# Tuning a helical minibinder against PMI2039

The surface covered by this 87-residue minibinder on PMI2039, a UPF0231 protein from Proteus mirabilis, ran from an acidic patch across exposed strands to loops and helical turns rich in hydrophobic side chains.

Target sequence: MDYEFQRDLTGGILARFSMDHEAIGYWLNDEIQGDISLIDQILTEMDEVKGSEKQWQLIGKEYSLSIDDEEIMVRANTLHFETDDLEEGMSYYDNESIAFCGLDDFATMLQKYRLFILENRRS

Starting binder: MIELLKRKFEIAQKRFGNTPYKGVVKAFEQIYQSALSAFKAGEKASTKALKKERRQLAKQFNMKEQKFLAHLVMDMVEIVQKINANQ

Computed backbone of the complex, before any changes:
């Protein structure tokens, strides 16, 4: 899993991820948006899940995060309760809209993202 | 909500039913019936077994199929969670 972080022209943070992990970048950009408090909550929840039977999830507006002892999953929200057609369900299952990651790699990535945010907030 | 869950099981039948992966359909059926039984008893259905089974089944697939399977499973998980919240 390869990734990079940069500032955009508005001072916002943009993340880009390599093939098979694009959804993690979309989730960071659309749901987290450099929120240190939320990053710290997620890191804490990951520590509580690691080595246990616990599971944790964060359902966002556009993307959801799922955590268990073996993997992280990020995916675009695909359910539309007003439409339950089989054809529609299959059309929402994009390869770029879901990603898997190991817990250690995800925690390392979040810590680097967190550091990037703080180093670029100069007083 | 139960009808939406049944539709997700039917997607699994359509995608994997005529393939060497018939064990996938059986796993989905067992989970659907277990959830239905819990809901008839007024109980909350568990999603942990479904998530674990997905990872075991995924070992036989390329990444594209793993992602399709994960989308389908996590839709079922979300539906079950929504039903549980309403009980």
């Amino acid at each position: 899993m390869d990734y990079e972080f940069q500032r955009d022209l508005t001072g916002g943070i943009l993340a880009r991820f390599s093939m098979d992990h694009e959804a993690i970048g979309y989730w960071l950009n659309d749901e987290i948006q450099g929120d240190i408090s939320l990053i710290d909550q997620i890191l804490t929840e990951m520590d509580e899940v690691k080595g246990s039977e616990k599971q944790w999830q964060l359902i966002g507006k556009e993307y959801s995060l799922s955590i268990d002892d073996e993997e992280i999953m990020v995916r675009a929200n695909t359910l539309h309760f007003e439409t339950d057609d089989l054809e529609e369900g299959m059309s929402y299952y994009d390869n770029e809209s879901i990603a898997f990651c190991g817990l250690d790699d995800f925690a390392t990535m979040l810590q680097k993202y967190r550091l990037f945010i703080l180093e670029n907030r100069r007083s | 909500m139960i009808e939406l869950l049944k539709r997700k099981f039917e997607i699994a039948q359509k995608r994997f039913g005529n393939t060497p992966y018939k064990g996938v359909v059986k796993a989905f059926e067992q989970i659907y019936q277990s959830a239905l039984s819990a809901f008839k008893a007024g109980e909350k259905a568990s999603t942990k077994a479904l998530k674990k089974e997905r990872r075991q089944l995924a070992k036989q697939f390329n990444m594209k199929e793993q992602k399709f399977l994960a989308h389908l499973v996590m839709d079922m998980v979300e539906i079950v969670q929504k039903i549980n919240a309403n009980q």

All structures and binding outcomes here were computed predictions, with nothing measured at the bench.

Binder helix 4 initially supplied most of the interface, lying against target Arg75, Tyr93, Ile98 and Phe100. Helix 3 faced the target's acidic Asp68, Glu70 and Glu71, while helix 1 reached target Met90. Each design added swaps to the best binder so far, called the reference.

## 1. His71Ile and Met74Gln

Grafting His71Ile and Met74Gln onto the starting binder loosened its predicted grip. In helix 4, His71 had hydrogen-bonded to target Ser97 and the Asp94 backbone, whereas isoleucine offered only nonpolar contact. Gln74 stayed against target Met73 and Arg75 but lost a backbone hydrogen bond to the latter, and the binder shifted. Losing histidine's polar ring plausibly mattered, though neither swap was tested alone.

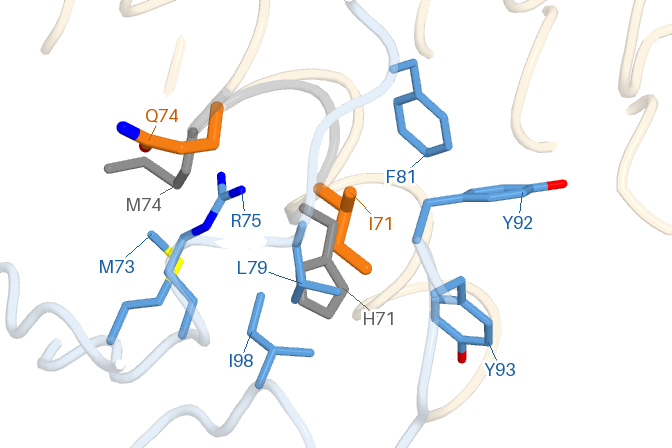
His71Ile and Met74Gln, with old side chains gray, new ones orange, and target residues including Met73, Arg75 and Tyr93 blue. Throughout, dashed lines are the polar contacts of just the one model drawn; the text goes by what most predictions agree on, which may be fewer bonds.

## 2. Leu4Lys and Arg55Asn

For predicted binding, Leu4Lys with Arg55Asn was severely detrimental. Leu4 in helix 1 had only grazed target Leu79, but Arg55 in helix 3 had formed salt bridges with target Asp68, Glu70 and Glu71. A short, neutral asparagine probably could not serve that patch, although the new binder could not be placed reliably.

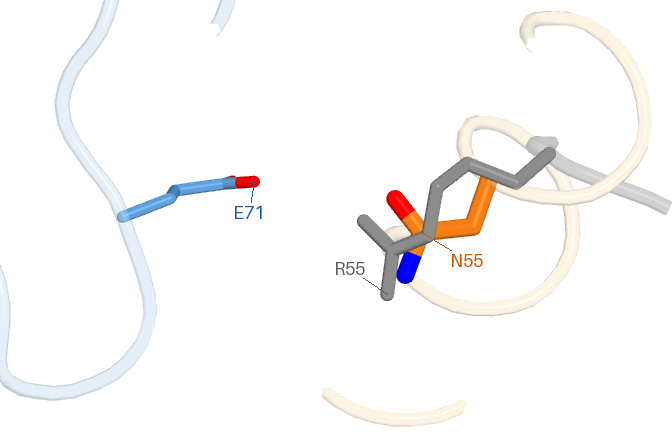
Arg55Asn with target Glu71, the old binder overlaid on the new pose.

## 3. Ile11His and His71Ser

With Ile11His and His71Ser, the binder was predicted to bind more weakly than the reference. Position 11 in helix 1 traded target Met90 for Thr83 as the pose moved. Ser71 merely brushed the target and made none of histidine's hydrogen bonds, suggesting that polarity without reach was insufficient.

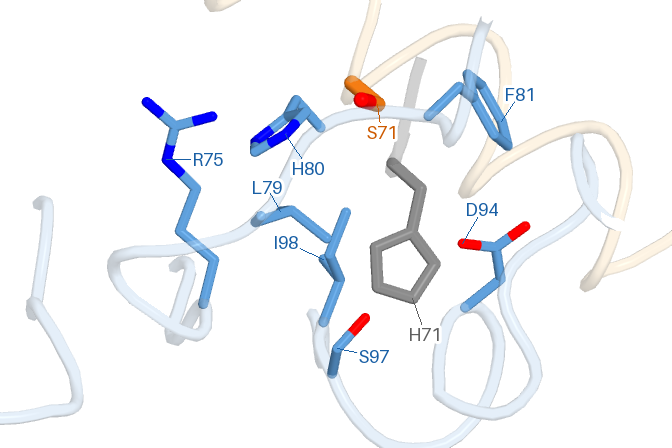
His71Ser among target Arg75, Asp94, Ser97 and Ile98.

## 4. Arg7Lys and His71Tyr

Arg7Lys and His71Tyr left the modelled hold looser than the reference's. Position 7 in helix 1 was peripheral with either residue. Tyr71 leaned on target Leu79 and Tyr93 in a shifted pose, without the bonds to Asp94 and Ser97. A larger aromatic ring apparently could not reproduce histidine's hydrogen-bonding geometry.

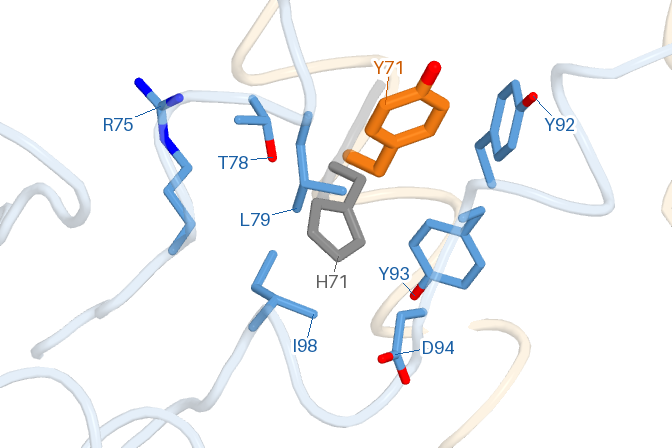
His71Tyr with target Arg75, Leu79, Tyr93 and Asp94.

## 5. Arg55Tyr and Gln66Tyr

Adding Arg55Tyr and Gln66Tyr to the reference weakened its computed grip. Tyr55 hydrogen-bonded to target Asp68 but had no charge to sustain arginine's salt bridges. In helix 4, Tyr66 gained a hydrogen bond to target Glu71 and firmer contact with Phe100. Neutral donors seemed a poor exchange for a cation beside clustered carboxylates.

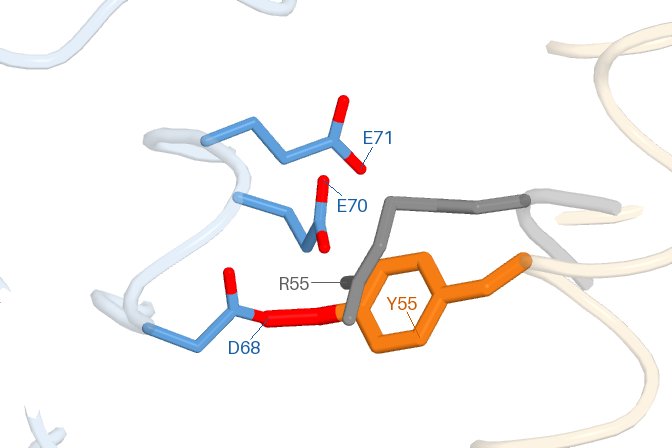
Arg55Tyr beside target Asp68, Glu70 and Glu71.

## 6. Lys64Asn and Lys67Trp

Lys64Asn with Lys67Trp was highly detrimental to modelled binding. In helix 4, Lys67 had paired with target Asp20 and hydrogen-bonded to the backbones of Asp20, Asn95 and Ile98. Tryptophan touched the same neighbours without those polar bonds, while Asn64 let go of target Asn95. The site likely wanted lysine's ammonium group more than bulk.

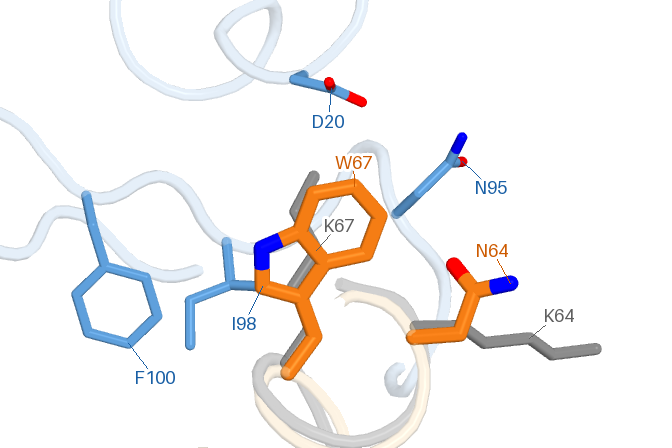
Lys67Trp and Lys64Asn with target Asp20, Asn95, Ile98 and Phe100.

## 7. Arg55Asn and His71Lys

The design carrying Arg55Asn and His71Lys was expected to bind far more weakly than the reference. No trustworthy pose emerged, so the new contacts were unknown. The swaps removed both the arginine facing the acidic patch and the histidine bonded to target Ser97, probably undermining helices 3 and 4 together.

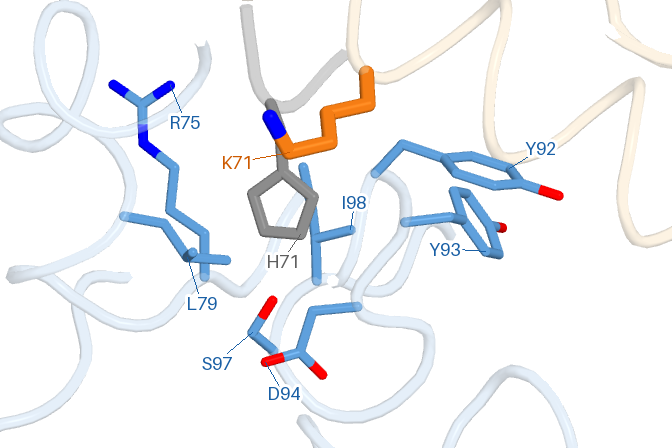
His71Lys with target Arg75, Tyr93, Asp94 and Ser97.

## 8. Arg54Tyr and Asp75Met

Arg54Tyr and Asp75Met made the predicted hold much looser. Arg54 in helix 3 had paired with target Glu71. Asp75 in helix 4 had paired with target Arg75 and hydrogen-bonded to Thr78 and Tyr93. Removing these complementary charges was a plausible cause, but the resulting pose was too uncertain to interpret.

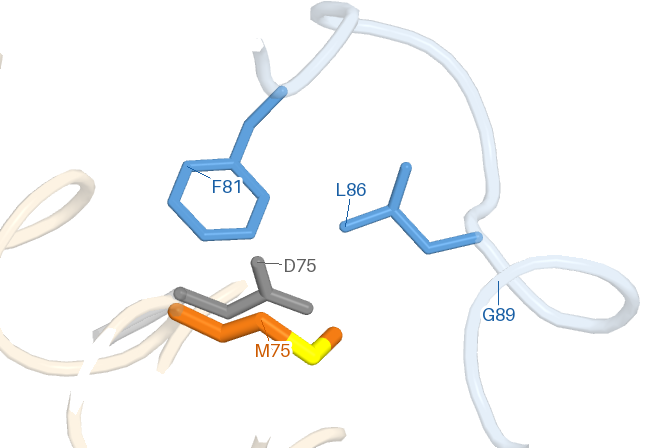
Asp75Met with target Phe81, Leu86 and Gly89, the old binder overlaid on the new pose.

## 9. Lys6Glu and Glu10Lys

Grafting Lys6Glu and Glu10Lys onto the reference improved its predicted grip. Neither helix 1 position held a lasting target contact before or after, so direct contacts did not explain the gain. Nearby, binder Lys8 and Ala12 settled against target Met90, hinting at a subtle repositioning of the helix, while binder Lys67 lost its salt bridge. Both swaps were carried forward.

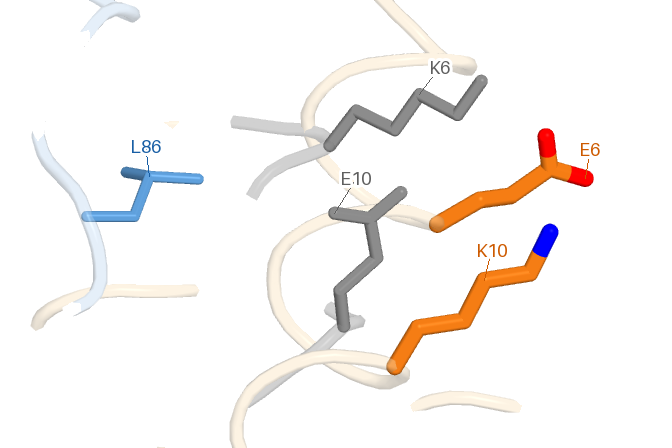
Glu10Lys and Lys6Glu with target Leu86.

## 10. Ile11Arg and Lys64Gln

For computed binding, Ile11Arg with Lys64Gln was detrimental. Ile11 had nestled against target Leu86, Glu87 and Met90, whereas arginine turned to Glu82 and formed a salt bridge with Asp85. Gln64 kept only faint contact with target Asn95. The new polar bonds may not have repaid the lost hydrophobic packing.

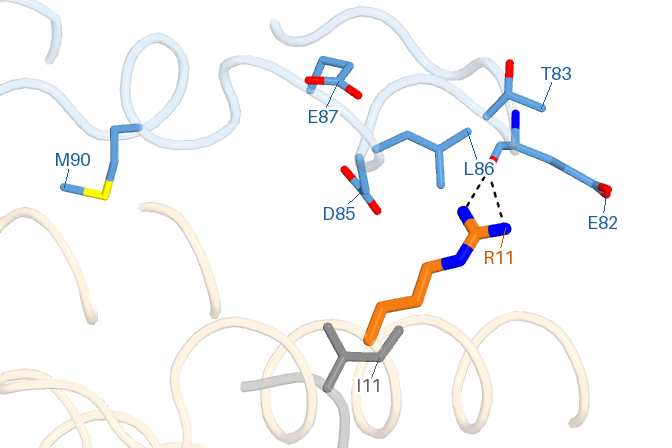
Ile11Arg among target Glu82, Asp85, Leu86 and Met90.

## 11. Thr47Val and Lys67Met

With Thr47Val and Lys67Met, predicted binding was far weaker than the reference's. Position 47 in helix 3 lost only a glancing contact with target Gln55. Met67 still lay against target Asp20, Asn95 and Ile98 but could not donate hydrogen bonds to their backbones. Since methionine roughly matches lysine's shape, this again pointed to the missing charged tip.

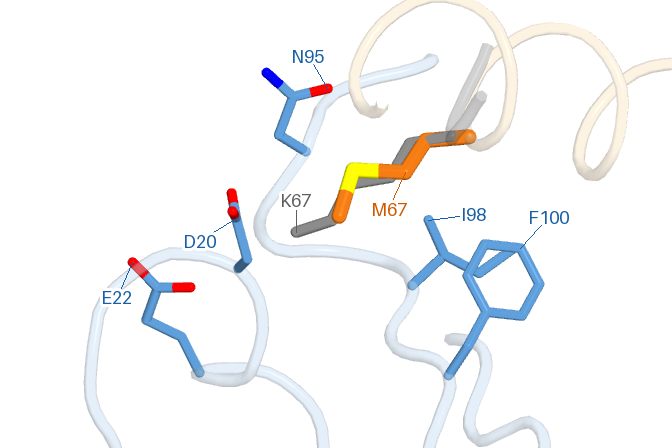
Lys67Met with target Asp20, Asn95, Ile98 and Phe100.

## 12. Phe16Trp and Lys48Leu

Phe16Trp and Lys48Leu left the modelled hold tighter. In helix 1, Trp16 kept the contact with target Met90 using a broader ring. In helix 3, Leu48 gave up lysine's salt bridges to target Glu53 and Asp69 and rested against Glu53, Gln55 and Asp68. Better packing at either site could have been responsible. This design became the reference.

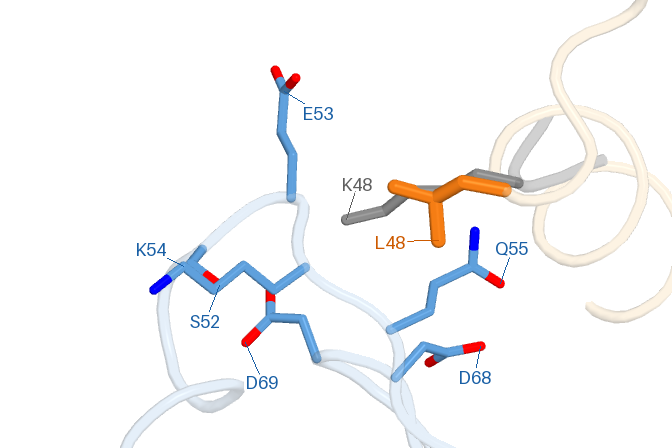
Lys48Leu beside target Glu53, Gln55, Asp68 and Asp69.

## 13. Arg7His and Asp75Phe

Introducing Arg7His and Asp75Phe loosened the reference's predicted grip. Position 7 had no persistent contact in either model. Phe75 lost aspartate's salt bridge to target Arg75 and hydrogen bond to Tyr93, meeting His80 instead as the binder moved. As with methionine earlier, a hydrophobic residue seemed ill suited to these polar partners.

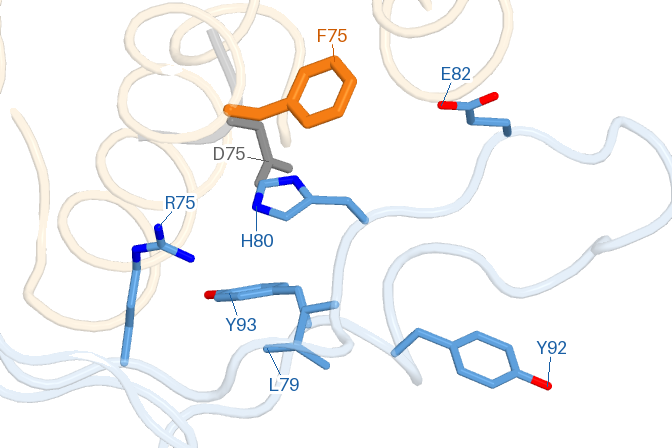
Asp75Phe with target Arg75, His80 and Tyr93.

## 14. Leu48Ser and Ala70Trp

Leu48Ser with Ala70Trp was strongly detrimental to predicted binding. Ala70 in helix 4 had sat against target Phe100, where tryptophan may have been too large, and serine removed most of the side chain that had met target Glu53 and Gln55. Without a dependable pose, both explanations remained tentative.

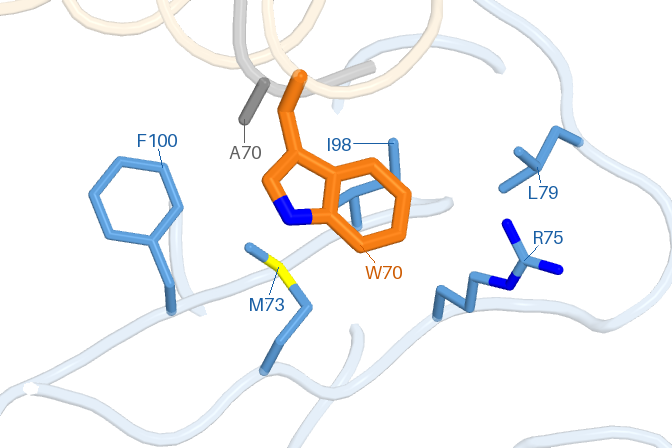
Ala70Trp with target Met73, Ile98 and Phe100.

## 15. Lys67Arg and Gln81Leu

The binder with Lys67Arg and Gln81Leu was computed to bind about as strongly as the reference. Arg67 kept the salt bridge to target Asp20, which the reference had regained, and hydrogen-bonded to Asn95, suggesting that another cationic donor could serve. Farther along helix 4, Leu81 lost a marginal contact with target Gln57. Neither swap was kept.

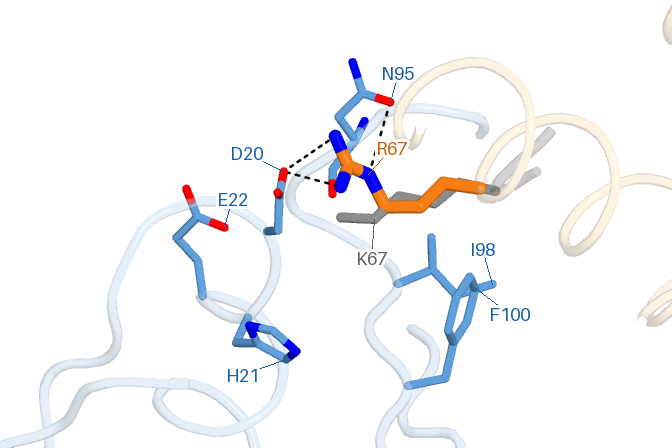
Lys67Arg among target Asp20, Asn95, Ile98 and Phe100.

## 16. Arg55Lys and Ala70Val

Arg55Lys and Ala70Val left the expected hold far looser, with no reliable placement on the target. Lysine kept the charge but lacked the broad guanidinium group that had bridged the acidic patch, while branched valine may have crowded target Phe100. Either seemingly conservative swap could have caused the drop.

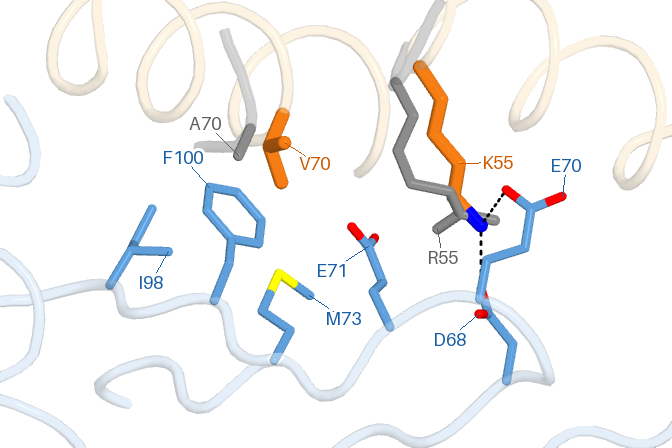
Arg55Lys and Ala70Val with target Asp68, Glu70, Glu71 and Phe100.

## 17. Lys8Phe and Glu78Gln

Grafting Lys8Phe and Glu78Gln onto the reference strengthened its predicted grip. Lys8 in helix 1 had no stable contact by then, whereas phenylalanine lay against target Leu86 and Met90. In helix 4, Gln78 turned a light touch on target Phe81 into closer packing. Both swaps removed charge beside hydrophobic surface, which probably made it easier to bury, and both were kept.

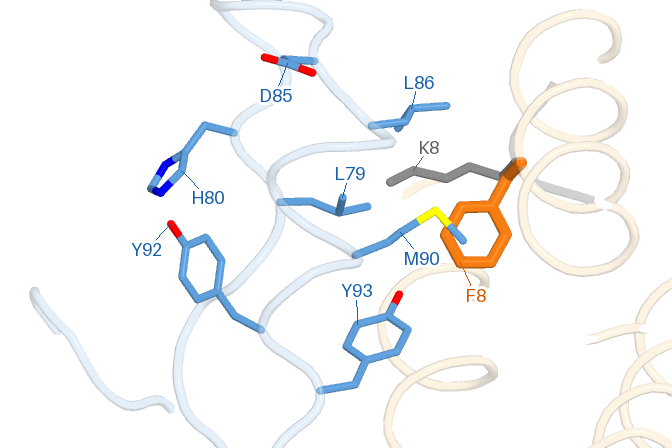
Lys8Phe with target Leu86, Met90 and Tyr93.

## What this target wanted from a binder

Design 17 was the best overall, with predicted binding far better than the start. It carried Lys6Glu, Lys8Phe, Glu10Lys, Phe16Trp, Lys48Leu and Glu78Gln.

Final binder: MIELLERFFKIAQKRWGNTPYKGVVKAFEQIYQSALSAFKAGEKASTLALKKERRQLAKQFNMKEQKFLAHLVMDMVQIVQKINANQ

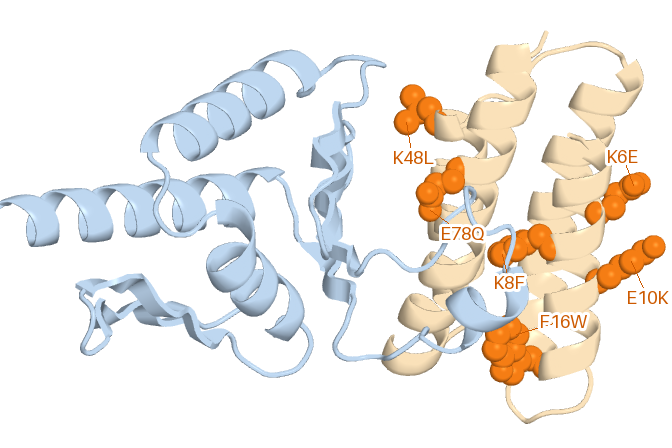
The final complex, with the target pale blue, the binder pale orange and side chains that differ from the start as orange spheres.

The predictions favored keeping the binder's polar anchors: Arg55 at the acidic patch, lysine or arginine at 67 beside target Asp20, His71 for target Asp94 and Ser97, and Asp75 opposite target Arg75. Binder Arg54 and a small residue at 70 also looked worth preserving. Because swaps came in pairs, each positional preference remained an inference.

Around those anchors, the models favored hydrophobic side chains at binder positions 8, 11 and 16 over the target's Leu86 and Met90 patch, along with leucine at binder position 48 and neutral Gln78 against target Phe81. They argued against replacing binder Arg55 or His71, putting hydrophobic residues at 67 or 75, enlarging Ala70, or making position 11 polar.